# Side-chain substitutions in a minibinder against a TubC docking domain

The surface covered by this binder combined a polar loop bearing histidine and threonine, a hydrophobic patch of methionine and leucine, and several positively charged side chains. It belonged to the TubC N-terminal docking domain-containing protein from a Gemmatimonadales bacterium.

Target sequence: MTASRAFALSDADIRLLTRCAQGHTFRPADAEEDGFERLVDRLRGLRDRGLLRLDEGRFMKAKDGRHLMAGPCDLTDAGRHALDRDRRLGPRA

The starting design was a helical minibinder of 66 residues: GRSEEEERRFENFKEPMRREARRISGDEVERFAEEFRRMFPLIFDDGFSDEFEEELEEVEREVRER

This is the structural model for those sequences.
Amino acid sequence: MTASRAFALSDADIRLLTRCAQGHTFRPADAEEDGFERLVDRLRGLRDRGLLRLDEGRFMKAKDGRHLMAGPCDLTDAGRHALDRDRRLGPRA
Amino acid sequence: GRSEEEERRFENFKEPMRREARRISGDEVERFAEEFRRMFPLIFDDGFSDEFEEELEEVEREVRER
């Protein structure tokens, strides 16, 4: 994947990719004001963009279907390169 | 009994607990333990309760002794 196909990575995207690079398993305590279901949806979006791998069979859900754990998620080569590129260029306006 | 699927789910639950415990400090351990105690009954029935508490107490002890 070329960088020219990149949709801009938000600060939230960068935080998630960074945590994934650290082997983190996401839990509701990781959610900010948007809630944990939104965080899970962001992870799915990053997977759809080819930046990380998800094994949703490993996610933990409550009996009512809410997610209680998501991950860990491995970065793809594209995800690693996107994170490295962001660090070199610094914040974008 | 417990099925093979439930055993696998329990191991998958313990894995992040053990992994994350390596990264926290002793002053975070009570909050960490409360988080997992809140999640446990939402996912599992009582059949794993003794094993869960034993595992969590060992993790707490290891973090505090570090």
């Amino acid at each position: 994947m070329t960088a020219s196909r990149a949709f801009a990575l938000s600060d939230a995207d960068i935080r998630l990719l960074t945590r994934c690079a650290q082997g983190h398993t996401f839990r509701p305590a990781d959610a900010e004001e948007d809630g944990f279901e939104r965080l899970v949806d962001r992870l799915r979006g990053l997977r759809d963009r080819g930046l990380l791998r998800l094994d949703e069979g490993r996610f933990m859900k409550a009996k009512d279907g809410r997610h209680l754990m998501a991950g860990p998620c491995d970065l793809t080569d594209a995800g690693r390169h996107a994170l490295d590129r962001d660090r070199r260029l610094g914040p974008r306006a | 009994g417990r099925s093979e699927e439930e055993e696998r789910r329990f191991e998958n639950f313990k894995e992040p607990m053990r992994r994350e415990a390596r990264r926290i400090s002793g002053d975070e351990v009570e909050r960490f333990a409360e988080e997992f105690r809140r999640m446990f009954p939402l996912i599992f029935d009582d059949g794993f309760s003794d094993e869960f508490e034993e595992e969590l107490e060992e993790v707490e002890r290891e973090v505090r002794e570090r």

All structures and binding outcomes here were computed, and none was measured in an experiment. Each variant was built on the best design so far, called the template, and compared with it.

## P16A + R66Q

P16A + R66Q was predicted to be a better binder. In helix 1, Pro16 had rested against target Thr25 and Met69, and alanine kept only Met69. Meanwhile, binder Glu20 gained a hydrogen bond and packing with target Thr25, and binder Phe13 reached target Met60. Position 66 had no steady contact before or after. Removing a proline may have relaxed the helix, although neither substitution was tested alone. Both were carried forward.

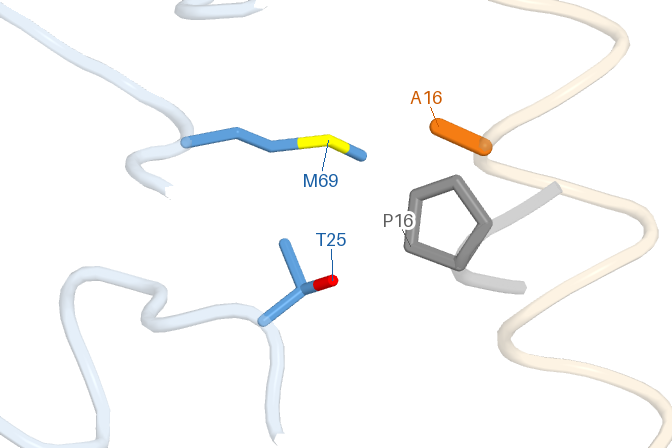
P16A beside target Thr25 and Met69, with the old side chain gray, the new one orange and the target's residues blue. Throughout, dashed lines are the polar contacts of just the one model drawn; the text goes by what most predictions agree on, which may be fewer bonds.

## E20Y + I43Y

I'd call E20Y + I43Y a heavy loss for predicted binding. Binder Glu20 had formed a hydrogen bond to target Thr25 and a salt bridge to Arg27, while Ile43 in helix 2 lay against target Met60 and Leu68. The variant could not be placed confidently. Either bulky ring might have disrupted its site, and the template stayed.

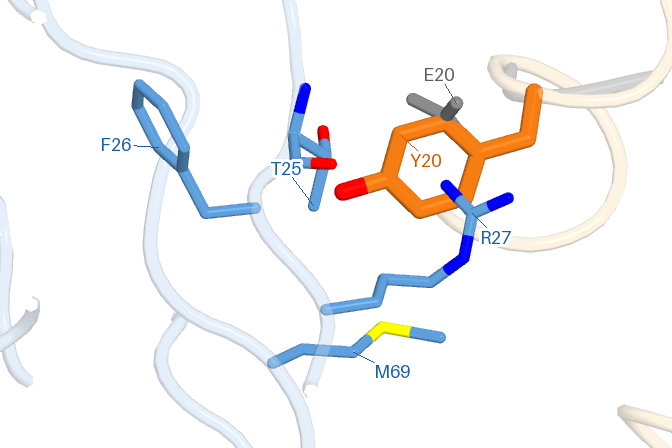
E20Y laid onto the template's pose, near target Thr25, Phe26, Arg27 and Met69.

## E20K

In the template, E20K seemed strongly unfavorable to modelled binding and was dropped. No reliable pose emerged. Lysine would replace the salt bridge to target Arg27 with two neighboring positive charges, a plausible reason for the loss.

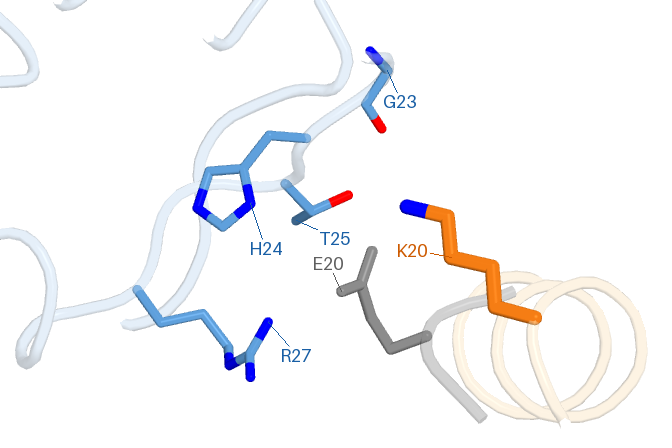
E20K laid onto the template's pose, near target His24, Thr25 and Arg27.

## E20Q + R23K + L42D

With E20Q + R23K + L42D, predicted binding was greatly diminished. The pose was uncertain, leaving only the old contacts to interpret. Glutamine removed the charge that paired with target Arg27. Lysine replaced a helix 1 arginine that had touched target His24 and bonded to the Gln22 backbone. Aspartate put a charge where Leu42, in helix 2, had met target Leu68 and the Lys63 backbone. These effects could not be separated, and the variant was discarded.

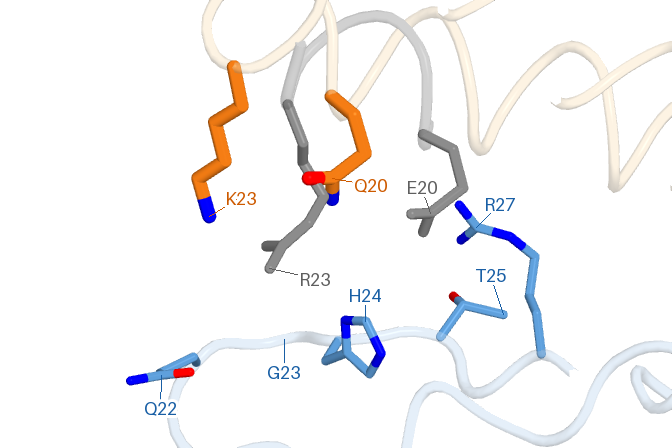
E20Q and R23K laid onto the template's pose, near target Gln22, His24, Thr25 and Arg27.

## M39L

M39L was probably a better binder, according to the prediction. This helix 2 position traded target Met69 for Leu68. In helix 1, Ala16 moved from target Met69 to Thr25, binder Arg19 from target Pro72 to Gly23, and a Glu20 hydrogen bond from target Thr25 to His24. The branched, less flexible leucine may have seated the helices better on the hydrophobic patch. It joined the template.

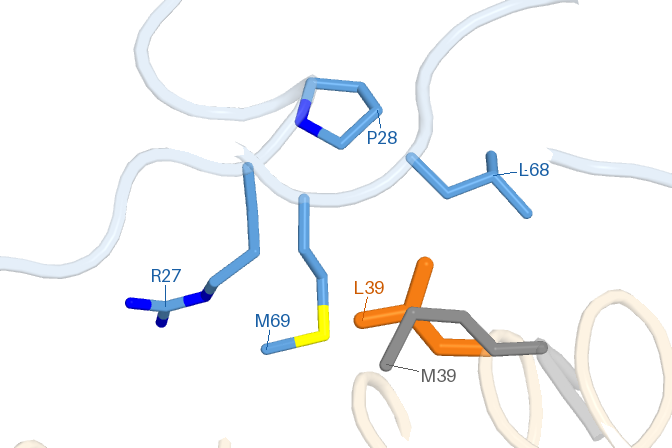
M39L with target Arg27, Pro28, Leu68 and Met69.

## R23S + F36Y

I'd count R23S + F36Y as a loss for computed binding. Binder Arg23 had touched target His24, close to the like charge of target Arg19; serine instead bonded to the target's Gln22 backbone. In helix 2, position 36 switched from target Arg27 to Met69. Binder Glu20 lost its bond to the target's Thr25 backbone, which may have outweighed the new contacts. Neither substitution was kept.

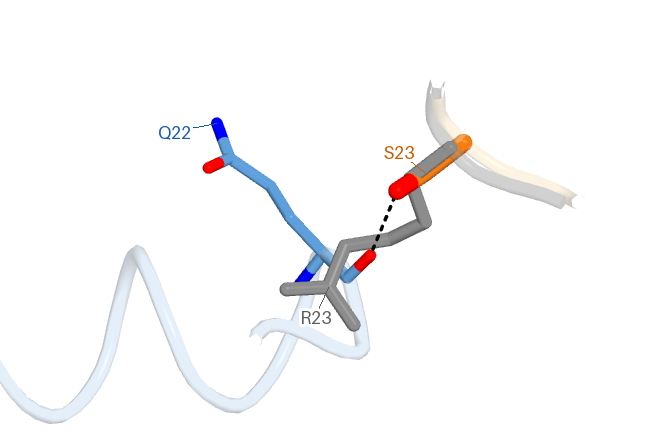
R23S near target Gln22, with the old binder laid onto the new pose.

## R9H + R23Y

R9H + R23Y appeared highly unfavorable to predicted binding. In helix 1, His9 settled against target Met60, which arginine had only grazed. Tyr23 lay on target Gln22 and Gly23 rather than His24, and binder Phe36 lost target Arg27. Other contacts formed, including a salt bridge from binder Arg19 to target Asp74, so the contacts did not readily explain so large a drop. The template stood.

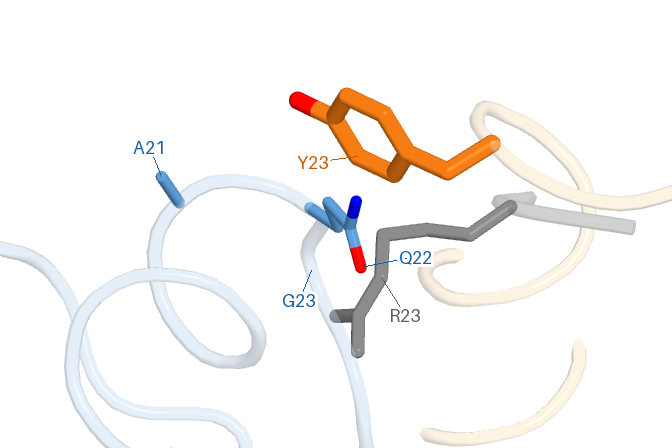
R23Y near target Ala21, Gln22 and Gly23, with the old binder laid onto the new pose.

## R23Y

With R23Y alone, expected binding fell sharply, and the variant was set aside. Arginine's contact with target His24 gave way to an uncertain pose. Tyrosine was thus damaging without R9H, perhaps because its rigid ring fitted poorly against the polar loop.

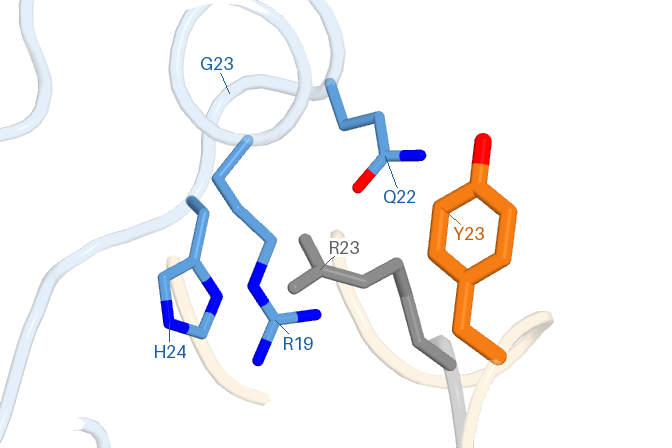
R23Y laid onto the template's pose, near target Arg19, Gln22, Gly23 and His24.

## N12Q + L42F

N12Q + L42F was predicted to be a much worse binder and was not kept. In helix 1, Gln12 leaned on target Arg58, which asparagine had only brushed. Phe42 retained target Leu68 and added Ala62. Binder Arg9 gained hydrogen bonds to the target backbone, but binder Glu15 lost its salt bridge to target Arg58. The extra packing may have come at the expense of that charge pair.

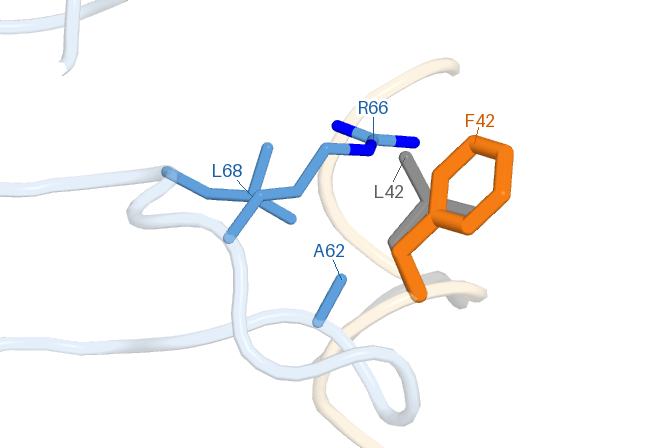
L42F with target Ala62, Arg66 and Leu68.

## E20K on the Leu39 template

I'd again call E20K a severe loss for modelled binding. Here Glu20 had hydrogen bonds to target His24 and the Thr25 backbone, plus the Arg27 salt bridge. Lysine once more gave no dependable pose, supporting the inference that this site needed an acidic hydrogen-bond acceptor. Glutamate stayed.

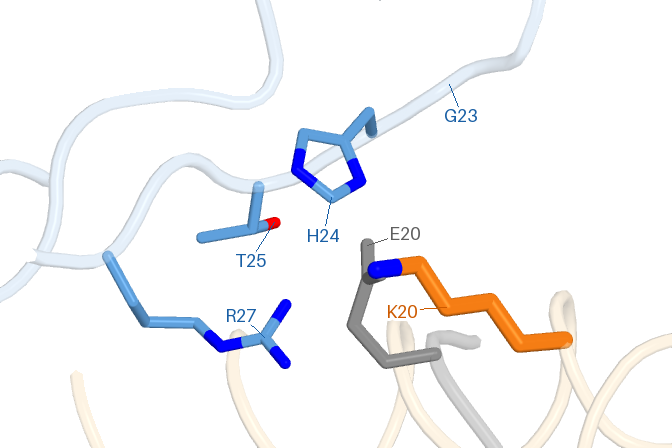
E20K laid onto the template's pose, near target Gly23, His24, Thr25 and Arg27.

## R9L + F36L

Placed in the template, R9L + F36L seemed very unfavorable to computed binding and was rejected. Leu9 made fuller contact with target Met60 than arginine had, but Leu36 found no steady partner where phenylalanine had lain against target Arg27. Binder Glu20 also lost its bond to target His24 while gaining one to Thr25. The flat ring may have supported Arg27 in a way leucine could not.

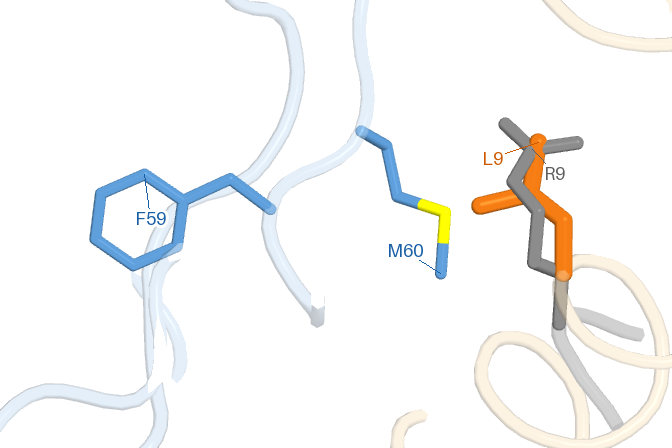
R9L with target Phe59 and Met60.

## R9L

With R9L alone, predicted binding was diminished, so arginine stayed. Closer packing against target Met60 was the only contact change and did not explain the decline. The larger loss in the preceding variant suggested that F36L had added harm of its own.

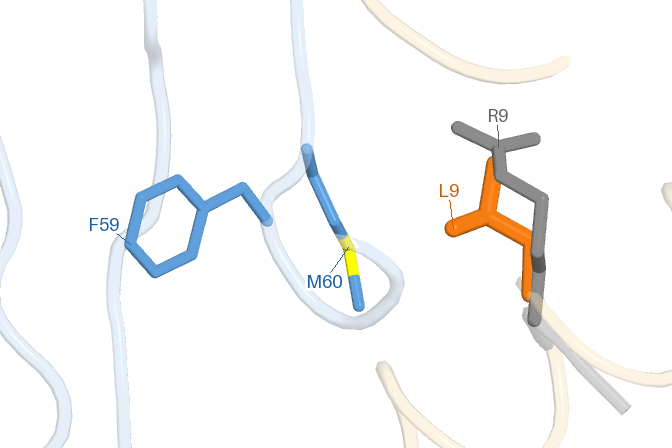
R9L beside target Phe59 and Met60.

## F44Y

F44Y was probably a far worse binder, by the computed estimate. This binder loop residue went from grazing target Met60 to grazing Lys63. Binder Phe13, Ala16 and Arg19 lost their packing against target Met69, Thr25 and Gly23, respectively. One added hydroxyl may therefore have disturbed the seating of helix 1, despite some new contacts there. Phenylalanine was retained.

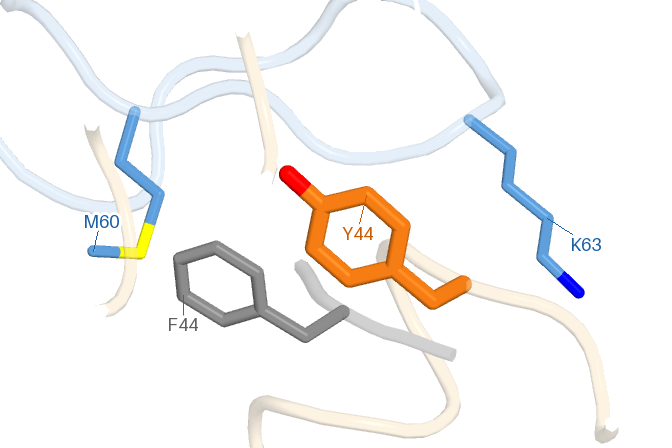
F44Y with target Met60 and Lys63.

## R22Q + R23K

I'd call R22Q + R23K a winner for predicted binding, and it became the template. Binder position 22, in helix 1, had no steady contact in either form. Lys23 formed hydrogen bonds to target Thr25 and the Gly23 backbone, whereas arginine had sat near target Arg19. The pose shifted: binder Asn12 bonded to the target's Gly57 backbone, while binder Phe13 lost target Met69 and binder Glu15 lost target Arg58. New bonds and less repulsion might explain the gain, though neither substitution was isolated. R23K had also appeared in an earlier losing variant, showing how companions can obscure a substitution's effect.

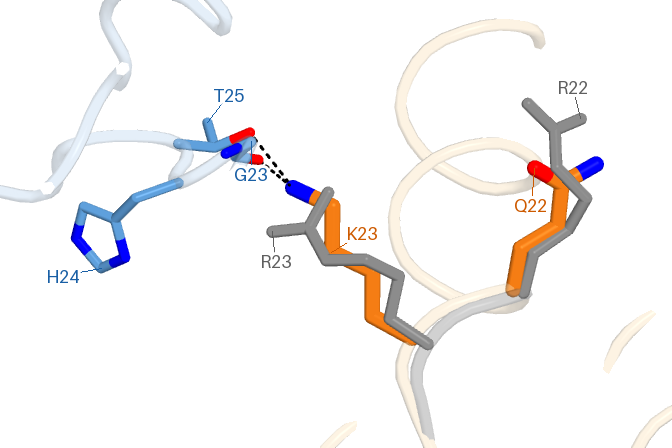
R23K and R22Q with target Gly23, His24 and Thr25, the old binder laid onto the new pose.

## R9K + N12L + P41R

R9K + N12L + P41R appeared favorable to modelled binding, and all three were carried forward. Lys9 lay against target Met60, whereas arginine had been skimming Lys61. Leu12 gave up the bond to target Gly57, and Arg41, in helix 2, lost proline's backbone bond to target Lys63; both made only glancing contact. However, binder Phe13, Glu15 and Glu20 recovered their links to target Met69, Arg58 and His24, respectively. That recovery may have outweighed losses that also included hydrogen bonds to target Thr25, but no single substitution could be credited.

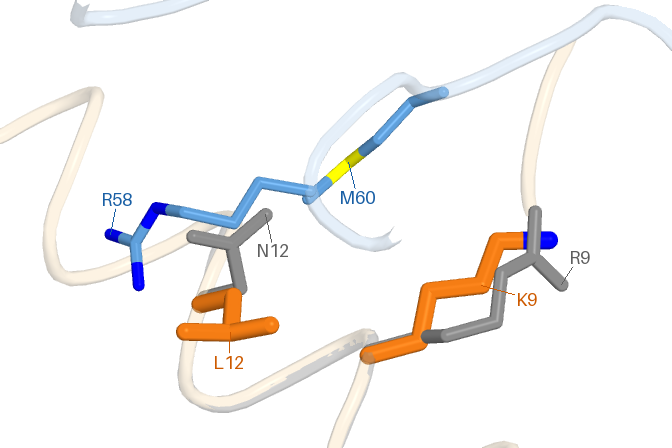
N12L and R9K with target Arg58 and Met60, the old binder laid onto the new pose.

## E35V + I43Y

With E35V + I43Y, expected binding dropped steeply, and the template was unchanged. No trustworthy pose was found. Valine removed a helix 2 salt bridge to target Arg27, and tyrosine may have crowded the place where Ile43 met target Met60 and Leu68. Both variants containing I43Y fared badly, but it was never tested alone.

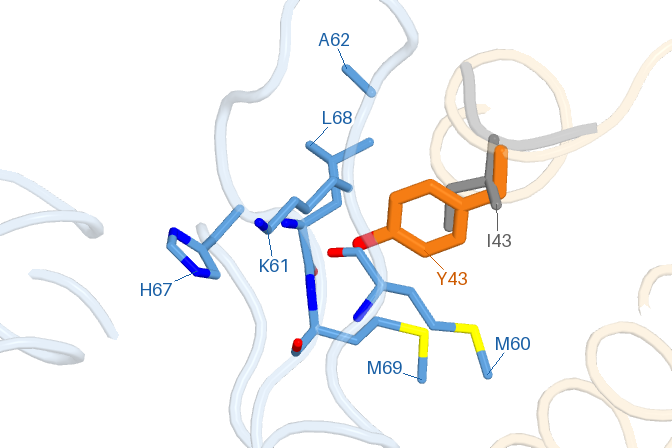
I43Y laid onto the template's pose, near target Met60, Ala62, Leu68 and Met69.

## L39Y + D45G + S49E

L39Y + D45G + S49E was computed to be a much poorer binder and was dropped. Tyr39 kept leucine's contacts with target Leu68 and Met69 and added Arg27 and Pro28, while binder Lys9 lost target Met60. Gly45 gave up a faint contact with target Lys63, and position 49 in helix 3 had no steady contact either way. Crowding by tyrosine or a looser loop at glycine were possible causes.

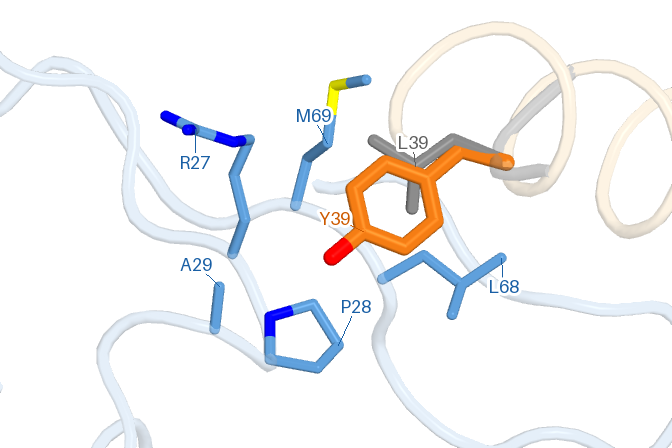
L39Y with target Arg27, Pro28, Ala29, Leu68 and Met69.

## R19Q + L42F + I43L

I'd judge R19Q + L42F + I43L a loss for predicted binding. In helix 1, Gln19 lost arginine's light contacts with target Gly23 and Pro72. Phe42 stayed on target Leu68, and Leu43 added target Lys61 and Met69 to Met60 and Leu68. As in the other L42F variant, binder Glu15 lost its salt bridge to target Arg58, a suggestive pattern though not proof. The template was kept.

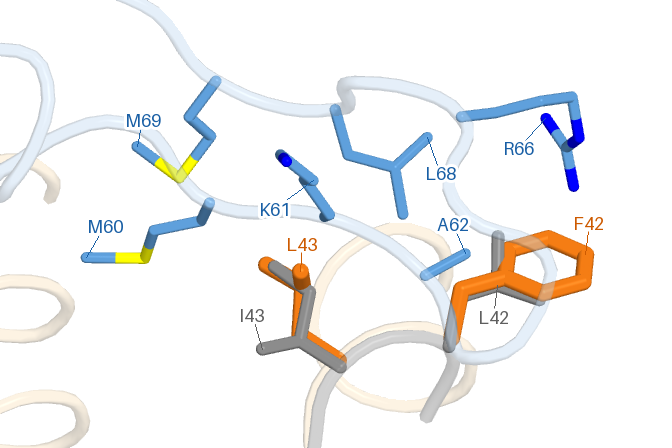
I43L and L42F with target Met60, Lys61, Ala62, Leu68 and Met69.

## The resulting design

The best design carried R9K + N12L + P16A + R22Q + R23K + M39L + P41R + R66Q and was predicted to bind far better than the start, with a confidently modelled interface.

Final sequence: GRSEEEERKFELFKEAMRREAQKISGDEVERFAEEFRRLFRLIFDDGFSDEFEEELEEVEREVREQ

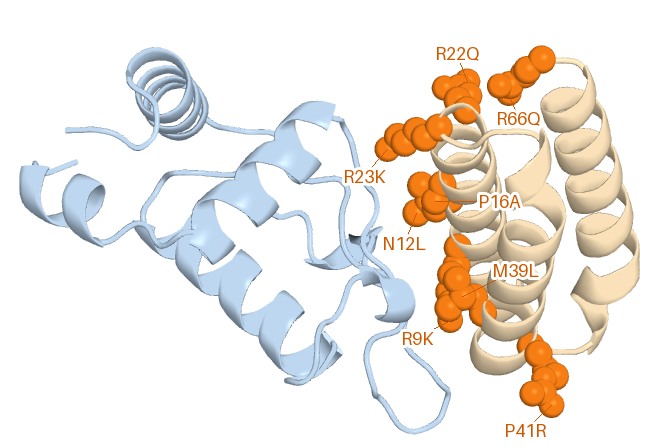
The final complex, with the target pale blue, the binder pale orange and the side chains that differ from the start as orange spheres.

## What this target wanted from a binder

At the polar loop, the predictions favored glutamate at binder position 20, where it engaged target His24, Thr25 and Arg27. Every variant that replaced it fared far worse. Nearby, they favored a flexible lysine at position 23, bonded to the target's Gly23 backbone. Binder Glu15 and Glu35 supplied acidic partners for target Arg58 and Arg27, and binder Phe36 lay against Arg27 too.

Over target Met60, Leu68 and Met69, the favored cover was hydrophobic: binder Phe13, Leu39, Leu42 and Ile43, joined by the long side chain of Lys9. The favored designs also had alanine rather than proline at position 16.

The predictions argued directly against lysine at binder position 20, tyrosine at 23 or 44, and leucine at 9. Less directly, since those substitutions came with others, they argued against aromatic rings at 39, 42 and 43 and against replacing Phe36. Larger side chains often touched more of the target while predicted binding fell, so the safer course appeared to be modest hydrophobic packing that left the charge pairs intact.